Reshaping a minibinder against Clostridium Csm2

A lysine near the C-terminus of our target offers a binder both a hydrocarbon stem to lean on and a charged tip to pair with. The target is Csm2, a CRISPR system Cms protein from Clostridium, and the lysine belongs to a largely helical site rich in tyrosines and charged residues. Every structure and binding change described here is a computed prediction, unconfirmed by measurement.

The target sequence is: MYNNNRCYDNKKKYNDTKPENRKQTNDNSEKYFRNIILRVTSLTEEYDNYIDECKKYAKYLRNEKLTTSQIRKIYSDIMNAETAIELKKLRPRLAYIIGKNENNRAKYAIRSLINILDKGIEMLNVNDNDNKEEIKSLKEFMETIVAYRKYYGDDK

The starting 63-residue minibinder is: NFFLELIDAFKSPELRQFAESAFESLQKMPGLSEREKHRLMLRIIVRVAFAEDDEEEEEEEDQ

This is the structural model for those sequences.
Amino acid sequence: MYNNNRCYDNKKKYNDTKPENRKQTNDNSEKYFRNIILRVTSLTEEYDNYIDECKKYAKYLRNEKLTTSQIRKIYSDIMNAETAIELKKLRPRLAYIIGKNENNRAKYAIRSLINILDKGIEMLNVNDNDNKEEIKSLKEFMETIVAYRKYYGDDK
Amino acid sequence: NFFLELIDAFKSPELRQFAESAFESLQKMPGLSEREKHRLMLRIIVRVAFAEDDEEEEEEEDQ
């Protein structure tokens, strides 16, 4: 009965105003999307809620200063990979993106999105005869987040 | 509708009209499941979004 949610770690340096609201929002989104990211293509009753959660998450990413250029680069990496092994080979690159952006204003948004994608990639079935819907689901998630990030506009 | 909301947020009237036409054409297309239509339309939306971003970058450079 182990709770994987205890493994995440949002290191906020302070600050004053509402740090627990930022942490709580990010933690809830990561838990939700870890559960759903590989099964998006099979959602029926849950689909409207999934879309609402994607919209809220994209607003969080915009508010945490993720630019459309930054999300486009991550999107391109994900979409260019065609197999589970190609996606799994992205995991070191995704970790590198987190590390090189530790001083970027968007560091929390970048870490949040990449953690969701990395967990999804980790869970992928490696047998390409069995993972086609999982890969489509991961890519559909990425596309939905890009679409809603654009919807909210403003790169600032 | 999810797609119409996204399309309405585009700033370019030409790109908005293109995306609306693509949405309408996809709805009429025989031989595609609703899931296939959804994934195709989502891909179109993202590509239009990138095209709009590219146009905006060119306009900012002229200023």

The binder uses two helices. Its first lies against the target's Ile51, Ala147, Tyr148 and Tyr151. Its third runs past the target's Glu143, Val146 and Tyr75 toward Arg72 and that lysine, Lys150. Each variant is built on, and compared with, the best design so far, which we call the baseline. Mutations are always in the binder.

We begin with Leu42 to Lys and Val46 to Leu. Leu42 rests on the target's Glu143 and Thr144, and Val46 sits among its Tyr75, Glu143 and Val146. The predicted call is a large loss of binding. No reliable bound arrangement emerges, so there are no new contacts to read. A charge and extra bulk on adjacent helical turns may disturb a close fit, but we cannot separate their effects.

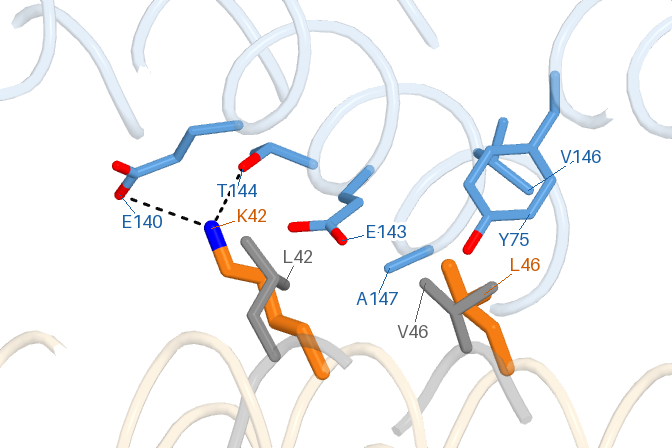
Leu42 to Lys and Val46 to Leu near the target's Tyr75, Glu143, Thr144 and Val146, with old side chains gray, new ones orange and target residues blue. Throughout, dashed lines are the polar contacts of just the one model drawn; some don't hold up in repeat predictions, and the text doesn't count them.

Phe2 to Tyr alters a ring in the first helix that touches the target's Ile51 and Tyr148. Set against the baseline, its predicted binding is judged better. Tyr2 keeps Ile51 and trades Tyr148 for the target's Tyr47, which it both touches and hydrogen bonds to. The likely benefit is a polar link added without giving up an aromatic ring. This variant becomes the baseline.

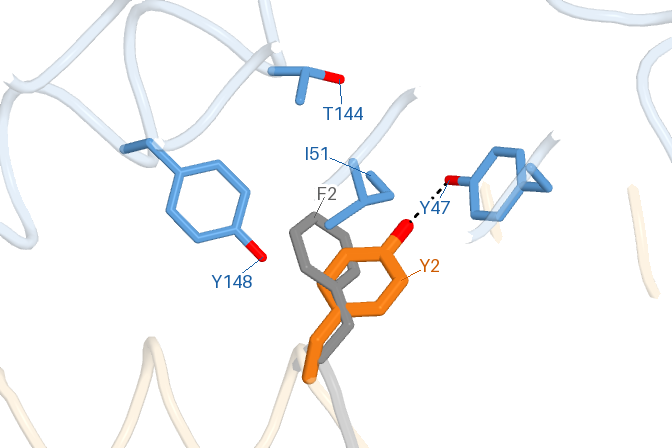
Phe2 to Tyr beside the target's Tyr47, Ile51 and Tyr148.

Next come Arg35 to Asn and Asp53 to Val. Arg35 touches the target's Thr41, while Asp53 hydrogen bonds to its Thr68 and forms a salt bridge with its Lys150. The pair is predicted to make a better binder. Asn35 has no lasting partner, and Val53 nestles against Thr68 and Lys150. The binder's Phe50 now reaches Thr68 and makes a backbone hydrogen bond to the target's Arg72, and its Glu57 bonds to the target's Ser69, although its Phe10 leaves Lys150. Nonpolar contact may seat this stretch better than the salt bridge did, but neither mutation is tested alone. Both join the baseline.

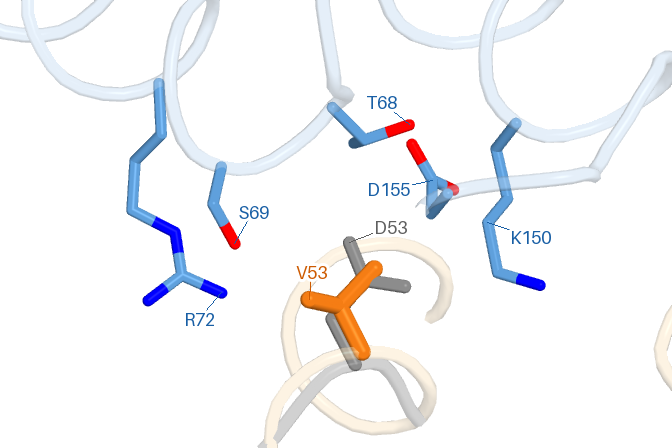
Asp53 to Val among the target's Thr68, Ser69, Arg72 and Lys150.

Another variant combines Arg39 to Ser with Phe50 to Val. Arg39 lies near a like charge, the target's Lys136, and Phe50 spans the target's Thr68, Arg72, Tyr75 and Val146. The variant is predicted to perform far worse than the baseline. Ser39 hydrogen bonds to the target's Glu140, which looks helpful, but Val50 reaches only Arg72 and Tyr75 and lacks the backbone bond. The missing ring is a plausible cause, though the serine may contribute.

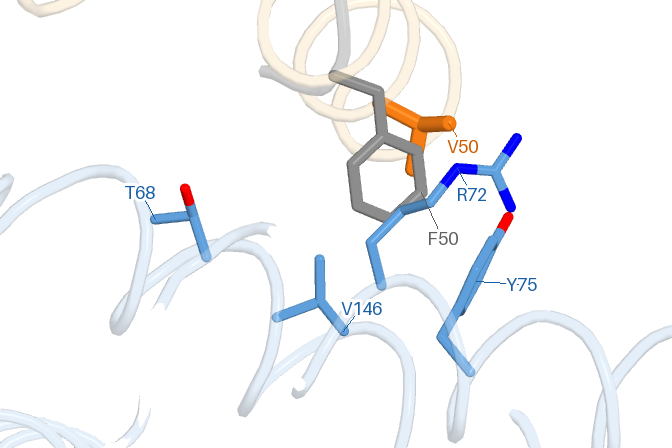
Phe50 to Val with the target's Thr68, Arg72, Tyr75 and Val146.

Glu57 to Ala removes the side chain that hydrogen bonds to the target's Ser69. Predicted binding is about flat. Ala57 makes no persistent contact, so that bond seems to be worth little, perhaps because water serves both partners equally well. The baseline stays.

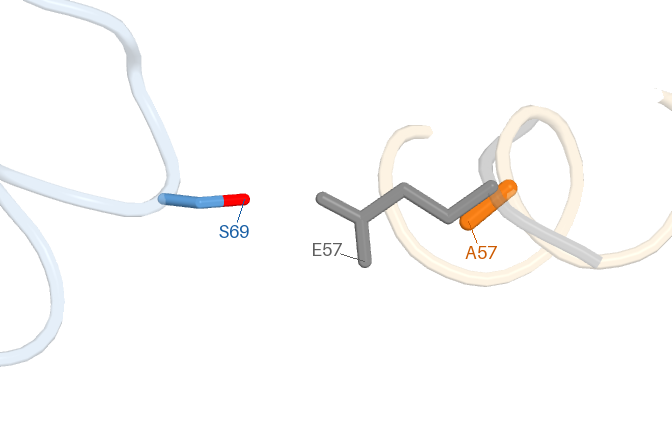
Glu57 to Ala near the target's Ser69.

Glu60 to Leu replaces an acid near the binder's end that touches the target's Lys156 and forms a salt bridge with it. With leucine introduced, the modelled complex is essentially no different in strength. Leu60 finds no regular partner. Lys156 is the last residue of the target chain and lies in a loop, so a bridge there is probably too mobile to add much.

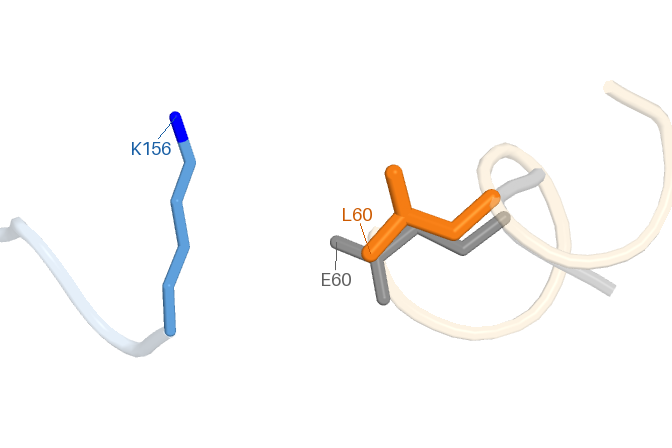
Glu60 to Leu near the target's Lys156.

Glu60 to Met puts a flexible, uncharged side chain in place of the same bridge to the target's Lys156. The predicted call is little or no effect on binding. Met60 also stays clear of the target, supporting the idea that this charge pair is dispensable.

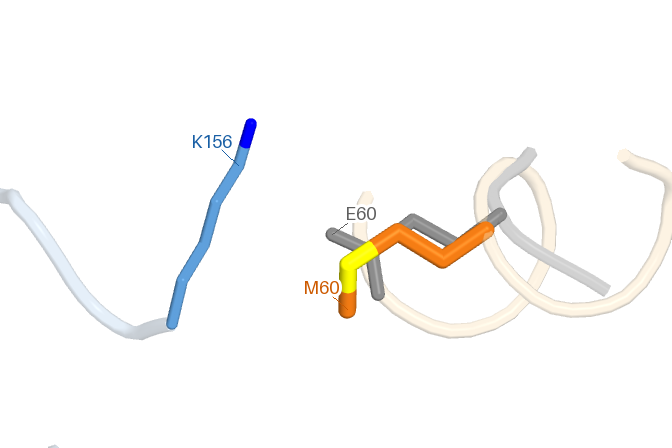
Glu60 to Met near the target's Lys156.

Phe50 to Ile changes only the ring that spans the target's Thr68, Arg72, Tyr75 and Val146. Its predicted binding is judged far worse than the baseline's. Like valine, Ile50 keeps Arg72 and Tyr75 but loses Thr68, Val146 and the backbone bond. A new salt bridge from the binder's Lys11 to the target's Asp154 does not compensate. Hydrophobicity alone is evidently insufficient here, and the patch probably needs the reach of a broad, flat ring.

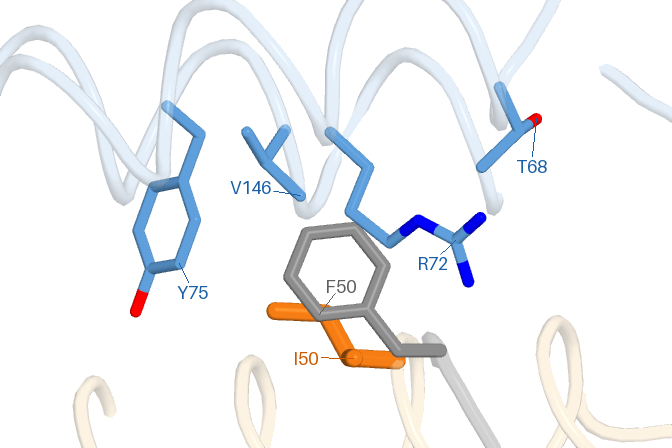
Phe50 to Ile with the target's Thr68, Arg72, Tyr75 and Val146.

Ala49 to Lys lengthens a small residue lying against the target's Lys150. This is predicted to leave a much poorer binder. Lys49 still touches Lys150, but the binder's Glu52 no longer leans on that lysine, and the hydrogen bonds to the target's Arg72 and Ser69 from Phe50 and Glu57 disappear. Added bulk probably unseats this part of the helix, and the adjacent positive charges may make matters worse.

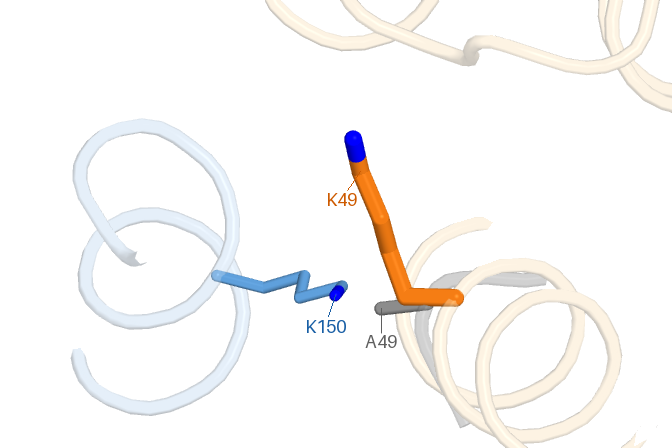
Ala49 to Lys beside the target's Lys150.

Now take Leu42 to His with Arg43 to Trp. In the current baseline, Leu42 lies on the target's Glu140 and Glu143, and Arg43 touches Glu143 and forms a salt bridge with it. The variant is predicted to perform worse. His42 keeps both glutamates and adds the target's Thr144, while Trp43 only grazes Glu143. The binder's Arg47 gains a hydrogen bond to the target's Tyr75, but Phe50 loses its backbone bond. Either new ring could be a poor fit.

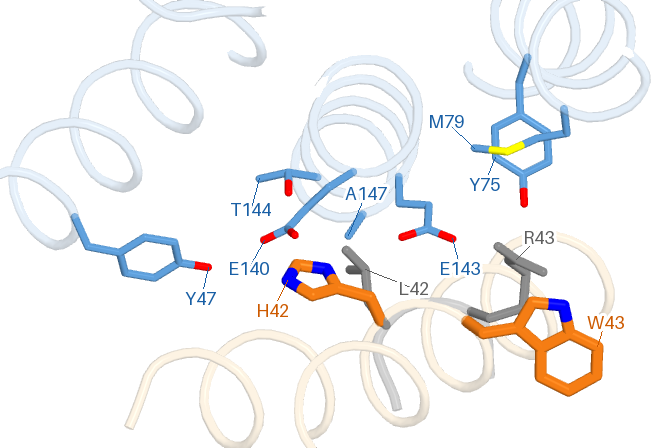
Leu42 to His and Arg43 to Trp near the target's Tyr75, Glu140, Glu143 and Thr144.

Leu42 to Gly strips away the side chain covering the target's Glu140 and Glu143. Predicted binding is down against the baseline. Gly42 retains only a faint contact with Glu143. Glutamates have nonpolar stems that leucine can cover, so the loss likely reflects an empty space, along with glycine's tendency to loosen a helix.

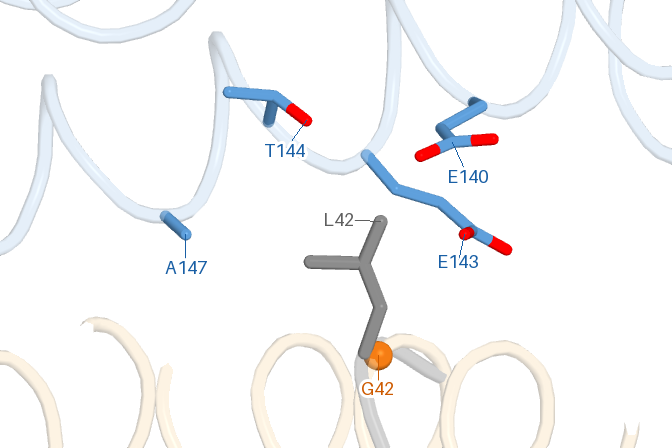
Leu42 to Gly with the target's Glu140, Glu143, Thr144 and Ala147.

Leu6 to Met and Leu42 to Ala change both contacting helices. Leu6 sits on the target's Ala147, Tyr148 and Tyr151, and Leu42 on its two glutamates. When both are introduced, the modelled complex is much weaker. Met6 loses Tyr151, and Ala42 keeps only Glu143. The binder's Phe10 returns to the target's Lys150, but the Phe50 backbone bond goes. Thinner contact on both helices may add up, though each mutation's share is unknown.

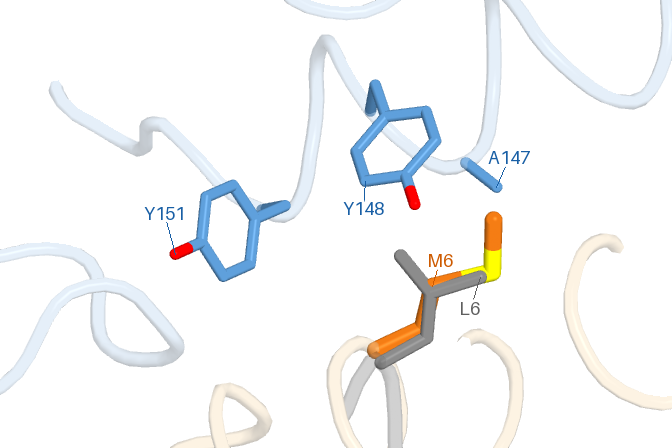
Leu6 to Met with the target's Ala147, Tyr148 and Tyr151.

Leu6 to Val and Glu60 to Asp shorten two side chains, one touching the target's Ala147, Tyr148 and Tyr151, the other paired with its Lys156. The predicted call is reduced binding. Asp60 preserves the salt bridge, whereas Val6, like methionine, misses Tyr151. Since position 60 tolerates larger changes, suspicion falls on the valine, although it is not tested alone.

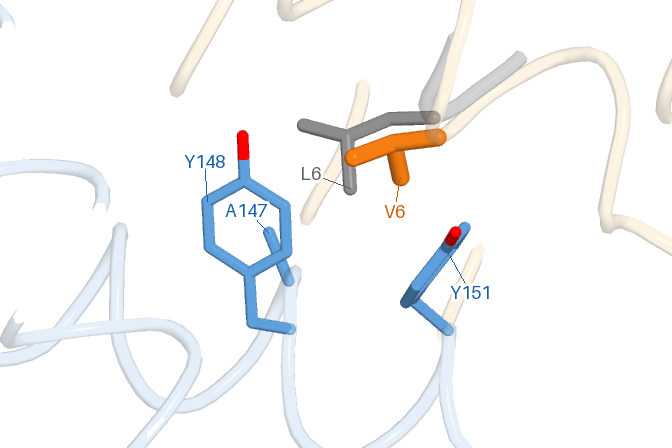
Leu6 to Val with the target's Ala147, Tyr148 and Tyr151.

Leu42 to Gln and Val46 to Arg put polar groups where the binder meets the target's Glu140, Glu143, Tyr75 and Val146. Predicted binding is judged far worse. The variant settles into no trustworthy position on the target, so contacts cannot explain the result. Arginine might seem a natural partner for Glu143, but both variants that enlarge position 46 while making position 42 polar fare this way, suggesting a close-fitting, nonpolar junction.

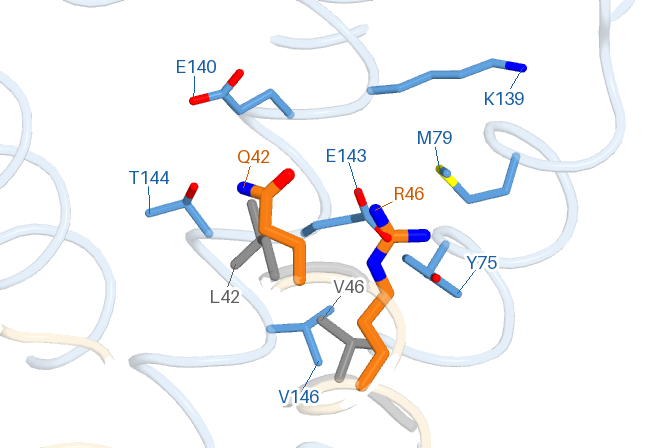
Leu42 to Gln and Val46 to Arg, overlaid on the baseline's pose, near the target's Tyr75, Glu140, Glu143 and Val146.

Glu52 to Lys and Glu60 to Leu remove acids that form salt bridges with the target's Lys150 and Lys156, respectively. Together they are predicted to leave a much poorer binder. Neither new residue holds a contact, and the binder shifts on the target. Its Val53 and Glu56 both lose Lys150, and Phe50 loses its backbone bond. Because Glu60 to Leu alone is about neutral, the charge reversal beside Lys150 is the likely cause.

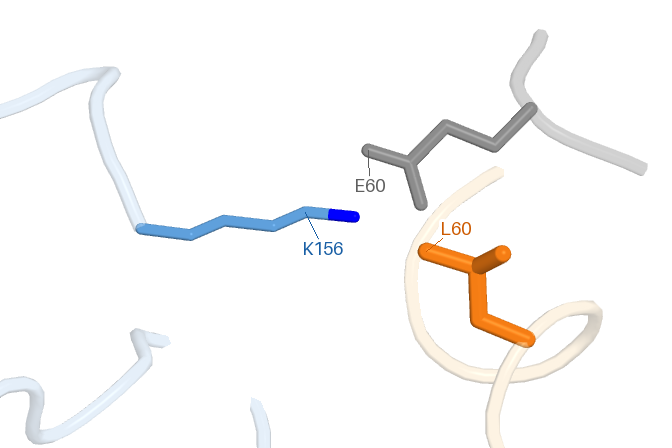
Glu60 to Leu near the target's Lys156, with the baseline binder overlaid on the variant's pose.

Leu42 to Phe and Ala49 to Glu enlarge the residue on the target's Glu140 and Glu143 and the one against its Lys150. The variant is predicted to perform far worse than the baseline. Phe42 turns to the target's Ile51, Thr144, Ala147 and Tyr148, and Glu49 touches Ala147 and Lys150 without forming a salt bridge. Meanwhile, Phe50 loses both Thr68 and its backbone bond. New contacts can evidently cost more useful ones. Either mutation may be responsible, but poor results with both charges at position 49 hint that size matters there.

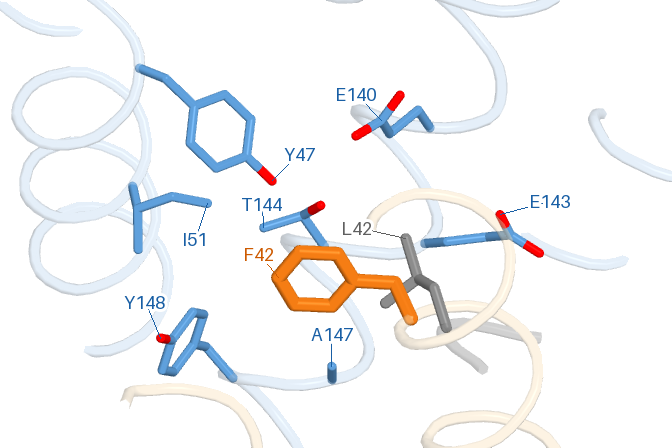
Leu42 to Phe among the target's Ile51, Glu140, Glu143, Thr144, Ala147 and Tyr148.

Arg43 to His replaces a side chain that touches and forms a salt bridge with the target's Glu143. Predicted binding is roughly level with the baseline. His43 hydrogen bonds to the same glutamate, so a polar partner seems sufficient without a full positive charge. The baseline is kept.

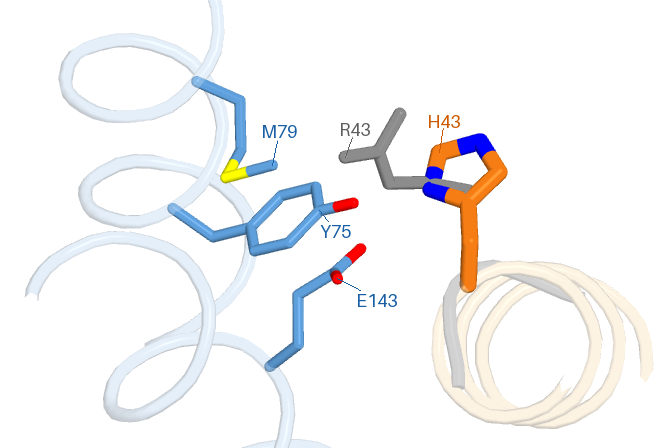
Arg43 to His with the target's Tyr75, Met79 and Glu143.

Val46 to Ala trims the residue seated among the target's Tyr75, Glu143 and Val146. With alanine in place, the complex is predicted to be weaker. Ala46 touches the same residues, so the list of partners does not explain the loss. Most likely it fills the space between them less completely.

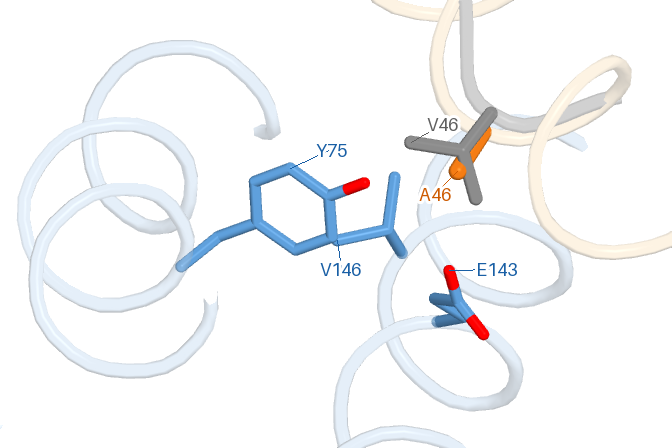
Val46 to Ala among the target's Tyr75, Glu143 and Val146.

The best design overall carries Phe2 to Tyr, Arg35 to Asn and Asp53 to Val. It is predicted to bind better than the starting design, with a confidently modelled interface. In this final model, Tyr2 still rests on the target's Tyr47 and Ile51, but its hydrogen bond goes to the target's Asp48, so the exact partner is uncertain.

Its sequence is: NYFLELIDAFKSPELRQFAESAFESLQKMPGLSENEKHRLMLRIIVRVAFAEVDEEEEEEEDQ

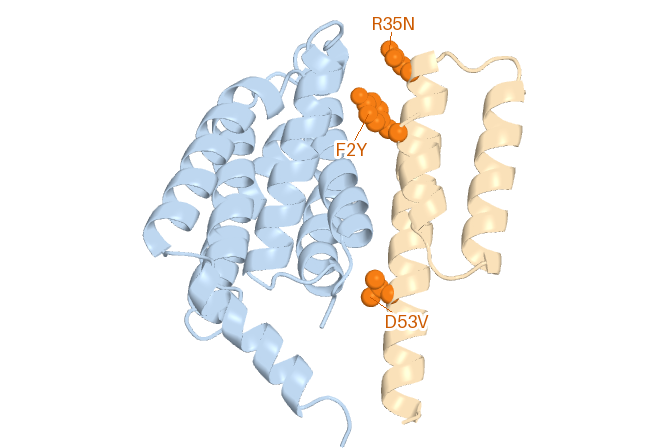
The final complex, with the target pale blue, the binder pale orange and the side chains that differ from the start shown as orange spheres.

Against this target, the predictions favor a closely fitted nonpolar strip on the binder's third helix: leucine at 42 over the target's Glu140 and Glu143, valine at 46 between its Tyr75 and Val146, and phenylalanine at 50 reaching from Thr68 to Val146. Around the target's Lys150, they favor a small residue at binder position 49, an acid at 52 and valine at 53, the last supported only together with Asn35. On the first helix, they favor tyrosine at 2 and probably leucine at 6, which reaches the target's Tyr151.

Binder position 43 accepts arginine or histidine as a partner for the target's Glu143, and the outlying polar links from positions 57 and 60 appear optional. The predictions argue against shrinking positions 42, 46 or 50, crowding position 49, making 42 and 46 polar together, and placing positive charge next to the target's Lys150.